# Fitting a minibinder to a DUF4388 protein

A phenylalanine sits on a strand of the target, a DUF4388 domain-containing protein from Gammaproteobacteria. The surrounding site combines aliphatic side chains, lysine-bearing loops and helices rich in glutamate. The binder is a helical protein of 92 residues.

Target sequence: MPDTYQPFRNYRELLTLVSTLCEEGRTGSLFVISETNSLARIVIVAGNIIHFEYRLKKGSDAIPLFREIENGSFDFKDGKVISHKPAPLPATETVLAQLGGKPVKPAAQAPAAGAGSGATRRASTAEALEQIEQQLVDVLGPMGALVWEEHLERAGGADADLDLRQLIKDVATEIDDPEKAIGFRNRLLQGLG

Starting binder: NKAEKLLKDIEELAKYLSKYFPGEKEKELEKAVNKAISKIKDDFKKLKILFLKLKDVIKEIRRENRGGRRDKKYSIEELYEYLIEEIKIIAQ

Backbone model:
Amino acid sequence: MPDTYQPFRNYRELLTLVSTLCEEGRTGSLFVISETNSLARIVIVAGNIIHFEYRLKKGSDAIPLFREIENGSFDFKDGKVISHKPAPLPATETVLAQLGGKPVKPAAQAPAAGAGSGATRRASTAEALEQIEQQLVDVLGPMGALVWEEHLERAGGADADLDLRQLIKDVATEIDDPEKAIGFRNRLLQGLG
Amino acid sequence: NKAEKLLKDIEELAKYLSKYFPGEKEKELEKAVNKAISKIKDDFKKLKILFLKLKDVIKEIRRENRGGRRDKKYSIEELYEYLIEEIKIIAQ
């Protein structure tokens, strides 16, 4: 049975879609894949949002993350709701308002810029980070990218003043096979010079 | 080519993740994923959804296992039940 996801070009189109489903009194499940390949699921019964989930956050906690979606695709499956325990949500009107009908309090606008001057080597560091990730994926498969993301996040992100040699050593501990771990370390440490 | 790689990646993530679930749940998860794959193998977007769900659950389990958790959100049983239900939804 083919499922067809339809594109949306910006968050406003996504919000309009959700609002329209509610206004029309629809019943079903809305699946959204964001531009970051993250999944949202919104369950609507007779126009009422009874479940709202994005990136494992549920209810109101998911709303700030959902509002960050810039584009993606969606699929609305009309009909009987297949639902496990729906999380408590405020009234649908409140959910829609929080999704950006009217900004309530855009209080904190944290700049996304790096805080320090330690980012001066970003171009060459970015190439090294990319190579470490690739070598880790070569050894661990899809787990390599996940492991890398975790370790990079804990080190402060790509914008931080990173110790690449220490990062390589740290991610190597995720490799269960000692011979593969040693090979990984040697290949990457040689590449650093 | 991309679909084949994604299928392989899904199977590898499912295998990795299943090791965290006790008893028969280990085999049940792998079986549920394989059954879902057989139903959605021609739907790249559904395959991507399945991959992302597996990835998100793995990330949460790894966060819990590293210790230093300040804000535990889910038990292993809750993550298992969540994932099984999502697999069924994706495959319906």

Every structure here is predicted, and every outcome comes from comparing computed interfaces, not from measurement. Each variant is made from, and judged against, the reference, meaning the best design up to that point. The first reference is the starting binder, which has no dependable placement on the target. All edits are to the binder.

## I49L/E86R

If I49L/E86R is introduced, the prediction is weaker binding. The first edit moves a side-chain branch in helix 3, and the second reverses a charge in helix 4. Neither design docks reliably, so no contact explains the loss.

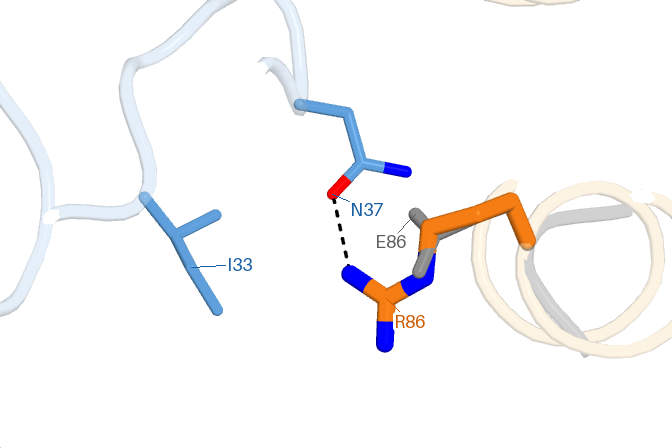
E86R near target I33 and N37, with the designs superimposed, the old side chain gray, the new one orange and target residues blue. Here and below, any dashes link polar atoms that lie close in one sampled model; the text follows the consensus of the predictions, so the two can differ.

## E12T/R62Y

The E12T/R62Y variant, modelled with the target, appears to be a weaker binder. Helix 1 loses an acid, and helix 3 trades a base for an aromatic ring. The binder's position remains uncertain, and the two effects cannot be separated.

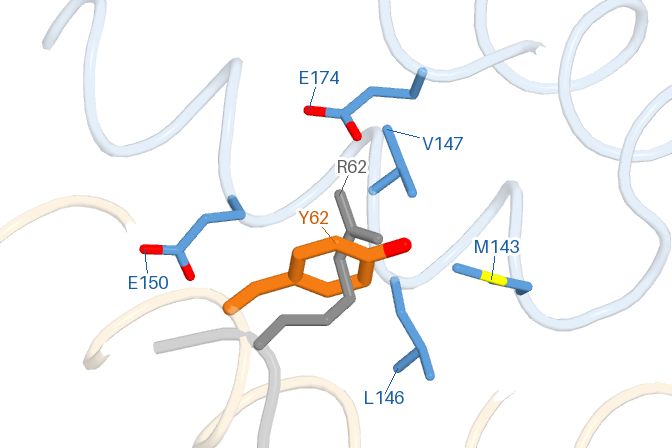
R62Y with target M143, L146, V147, E150 and E174.

## D9M/Y16I

Grafting D9M/Y16I onto the reference loosens its predicted grip. Both edits make helix 1 more aliphatic, but no credible complex emerges to show why the pair fares worse.

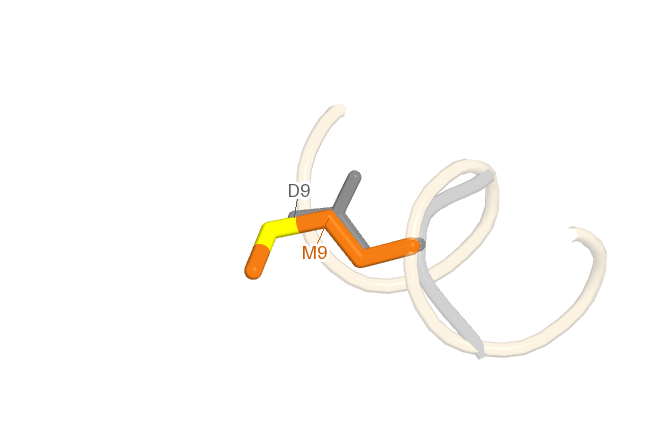
D9M in the superimposed designs, with no target residue close enough to draw.

## D56E

With D56E, the predicted verdict is essentially no change. The helix 3 side chain keeps its charge and grows by a methylene, and the docking stays unresolved.

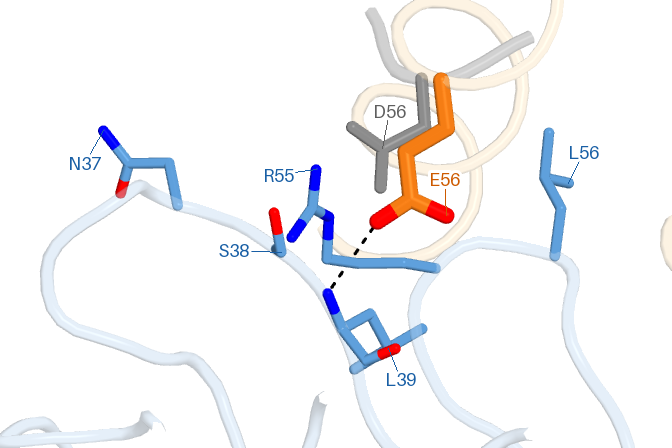
D56E with target N37, S38, L39, R55 and L56.

## E12R

In the modelled complex, E12R seems to weaken binding. This lone charge reversal in helix 1 suggests that glutamate suits the position better than arginine, although there are no trustworthy contacts to say why.

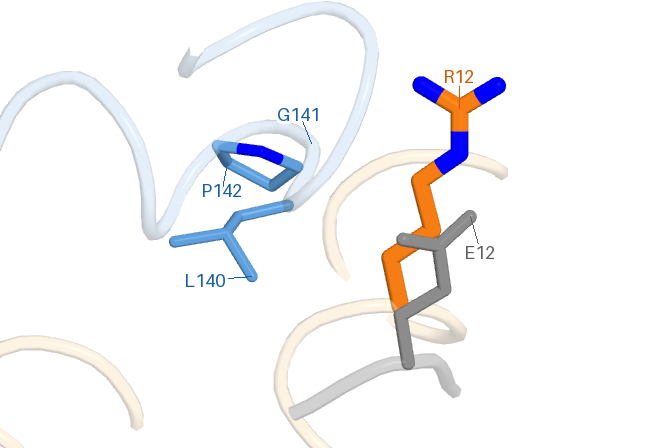
E12R with target L140, G141 and P142.

## K45F

Placing K45F on the reference improves its predicted hold, and the variant becomes the new reference. The binder now takes up a defined position, with F45 of helix 3 against target F31. A ring can bury nonpolar surface there without the cost of desolvating a lysine, which plausibly helps the complex settle.

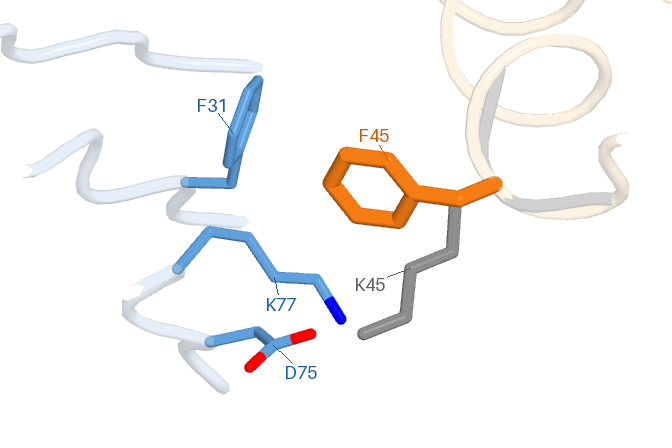
K45F in the superimposed designs, with target F31, D75 and K77.

## L52V/D56K

If L52V/D56K is introduced, predicted binding is greatly impaired. In the reference, these helix 3 residues lie against the target, L52 on I33 and D56 on L56. The variant no longer docks convincingly. Valine's shorter reach and weaker helix preference could be responsible, as could placing a lysine near target R55.

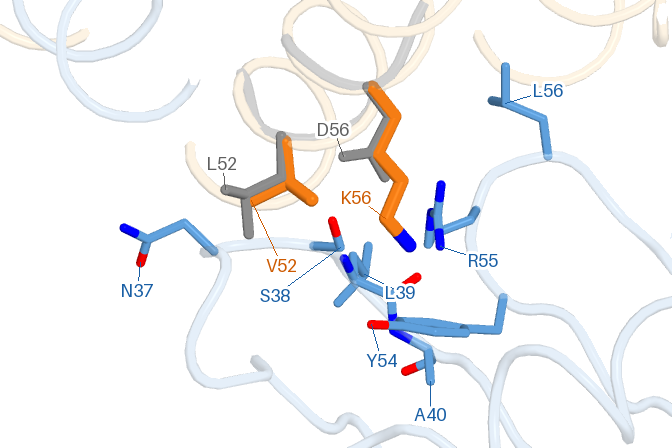
L52V/D56K in the superimposed designs, with target N37, S38, L39, R55 and L56.

## E12K/R66Q

The modelled E12K/R66Q variant looks like a weaker binder. In the reference, binder E12 touches target P142, while R66 of helix 3 forms a salt bridge with target E150 and lies against the like-charged R154. The variant loses its defined placement. Glutamine cannot keep that ion pair, but position 12 has already fared badly with a positive charge, so either edit may contribute.

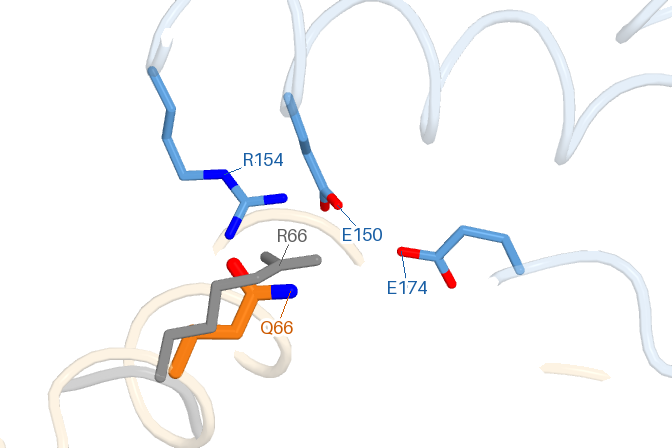
R66Q in the superimposed designs, with target E150, R154 and E174.

## F45L

Grafting on F45L leaves the predicted grip about the same, so phenylalanine stays. Leucine meets target Y5, whereas the ring meets F31. Both support a defined complex, suggesting that position 45 needs nonpolar bulk more than aromaticity.

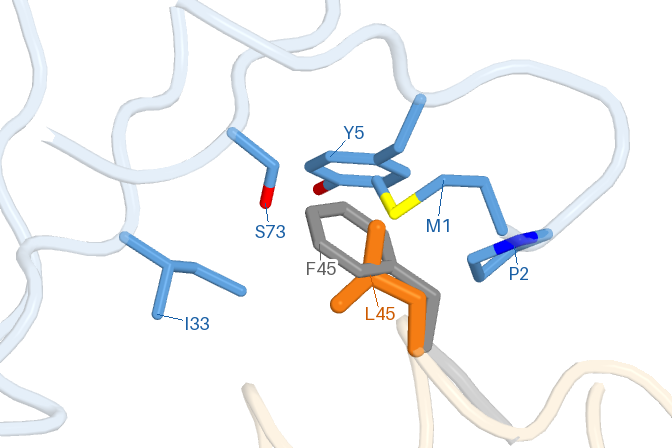
F45L in the superimposed designs, with target M1, P2, Y5, I33 and S73.

## L52W

With L52W, the forecast is little change, and the edit is not kept. The indole retains leucine's contact with target I33 and extends to N37 and L39, while binder F45 gains target I82. In helix 4, however, Y82 stops resting against target E53, and E86 loses its salt bridge to target R41. The gains and losses may cancel.

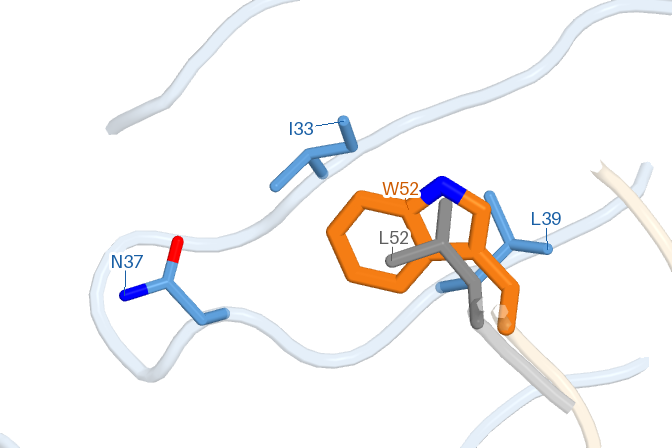
L52W with target I33, N37 and L39.

## L52D/Y82K

Modelled with the target, L52D/Y82K appears to bind more weakly, and its placement becomes uncertain. Aspartate puts a charge where leucine covers target I33, a probable burial penalty. Lysine replaces a tyrosine that hydrogen-bonds to target E53 and leans on L56 and K58. Either loss could matter.

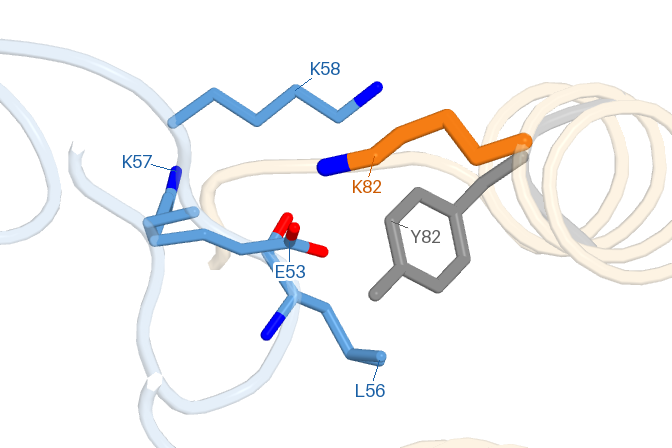
Y82K in the superimposed designs, with target E53, L56, K57 and K58.

## K2R

Adding K2R leaves the computed hold much as it was, and the reference stands. Neither side chain, at the start of helix 1, makes a lasting contact with the target.

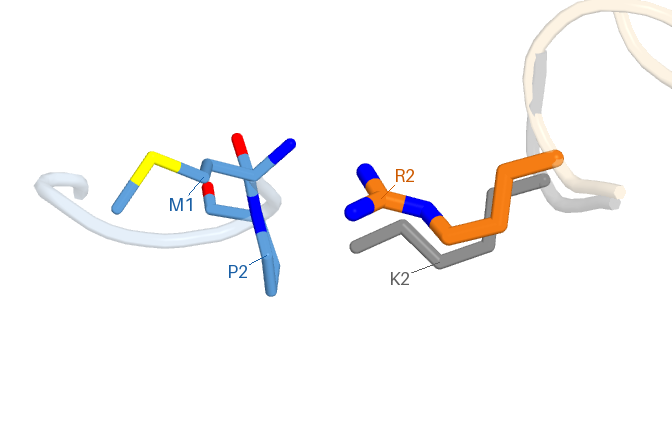
K2R with target M1 and P2.

## K59R/E86D

If K59R/E86D is introduced, predicted binding improves, and both edits are carried forward. In helix 3, R59 keeps lysine's salt bridge to target E149 but leaves L146. In helix 4, the shorter D86 keeps the bridge to target R41 and now nestles against it, while remaining near the like-charged E53.

Elsewhere, binder E81 pairs with target K85, I90 reaches target F31, and Q92 makes a backbone hydrogen bond with target K77. Binder Y82 lets go of target E53 and L56. The benefit may come from reseating helix 4, but neither edit can be credited alone.

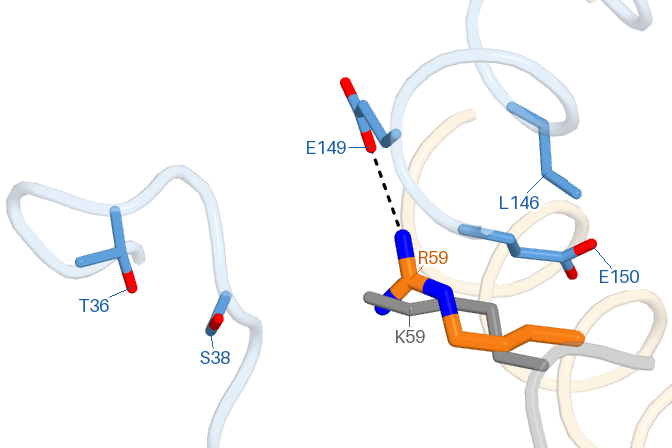
K59R with target T36, S38, L146, E149 and E150.

## I89Y

The I89Y variant is modelled as a much stronger binder and becomes the reference. Isoleucine, near the end of helix 4, touches target F31 and I82. Tyrosine keeps both, spreads across S29, K77, K80 and V81, and hydrogen-bonds to S29 and the backbone of K80.

The recess between strand and loop seems well suited to a broad ring with a polar tip. The gain comes despite the loss of binder E81's bridge to target K85 and looser contact between binder D86 and target R41.

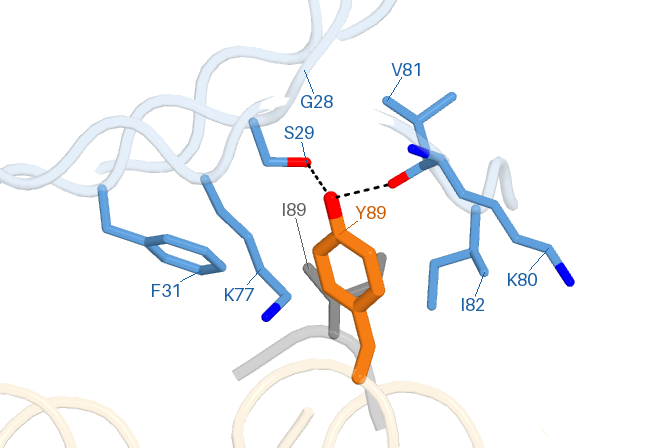
I89Y with target S29, F31, K77, K80, V81 and I82.

## K48R/K55A

Grafting K48R/K55A onto the reference tightens its predicted grip, and both helix 3 edits are kept. Like the lysine before it, R48 lies against target I33 and hydrogen-bonds to N37. A55 still touches target L146 but gives up the salt bridge to E149, which is evidently dispensable here.

Binder R66 gains packing against target E150 as R62 loses it, and binder D56 leaves target L56. These contacts do not readily explain the improvement. Alanine's helix preference may help, but the edits are only tested together.

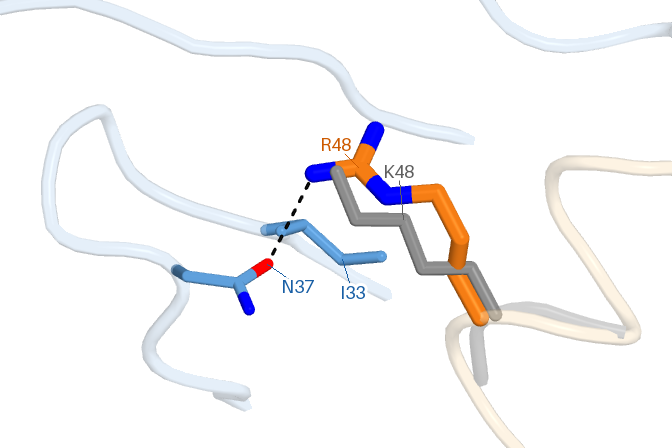
K48R with target I33 and N37.

## I49V/Y82E

If I49V/Y82E is introduced, predicted binding is about unchanged, and neither edit is retained. V49 keeps isoleucine's contacts with target F31 and L39 and adds I33. Tyrosine at binder position 82 now rests on target H84 and K85, with a hydrogen bond to the K85 backbone. Glutamate instead hydrogen-bonds to H84 and pairs with target K58, apparently an even exchange.

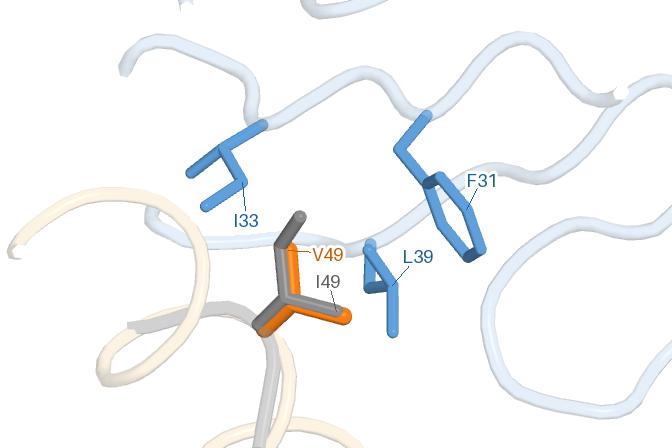
I49V with target F31, I33 and L39.

## L52V/Y89Q

In the model, L52V/Y89Q appears to be a far weaker binder. V52 retains leucine's current target partners, I33, N37 and L39. Q89 hydrogen-bonds to target S83 but abandons all of tyrosine's contacts, and binder R48 shifts from target N37 to S73.

The emptied recess is the likeliest cause. However, L52V also features in the steep predicted loss with D56K, so valine cannot be cleared.

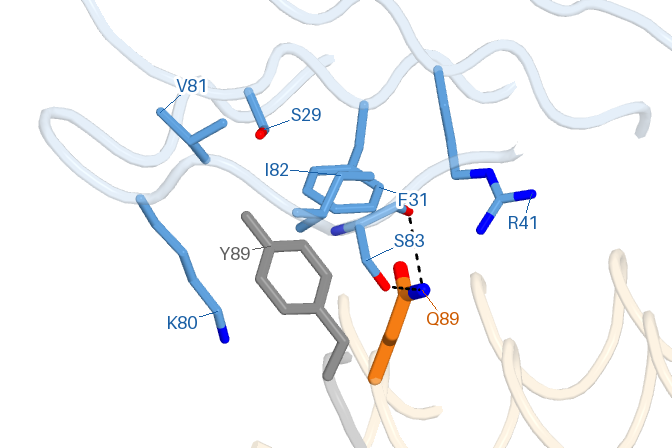
Y89Q with target S29, F31, K80, V81, I82 and S83.

## The resulting design

The best design carries K45F/K48R/K55A/K59R/E86D/I89Y. It docks with confidence and is predicted to bind far better than the starting binder.

Final binder: NKAEKLLKDIEELAKYLSKYFPGEKEKELEKAVNKAISKIKDDFFKLRILFLKLADVIREIRRENRGGRRDKKYSIEELYEYLIEDIKYIAQ

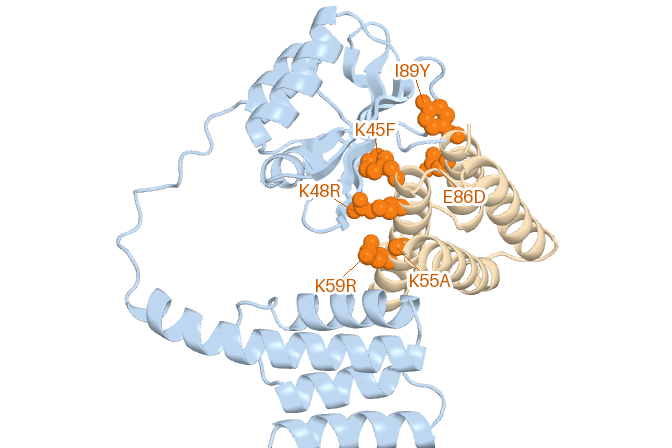
The whole complex, with the target pale blue, the binder pale orange and side chains that differ from the start as orange spheres.

## What the target wants

The predictions favor a nonpolar core over the target's strands. The clearest single-edit evidence supports tyrosine at binder position 89, covering target F31 and hydrogen-bonding to S29 and the K80 backbone. It also supports a bulky hydrophobe at position 45, where leucine does about as well as phenylalanine. In the final complex, F45 lies among target Y5, I33, S73, F74 and D75. Binder I49, L52 and I90 complete the cover of target F31, I33 and L39, and position 52 accepts tryptophan without gain.

On the target's helices, binder L13, Y16, F51, A55 and I58 share the nonpolar patch of P142, M143 and L146. Around these cores the models favor complementary polar groups. Binder R59, R62, R63 and R66 meet target E149, E150, E153 and E174, binder D86 pairs with target R41, and binder R48 hydrogen-bonds to target N37. The individual worth of these contacts is less certain.

The predictions argue against lysine at binder position 45 and a positive charge at 12. On the evidence of paired edits only, they also discourage valine or aspartate at 52 and glutamine at 89.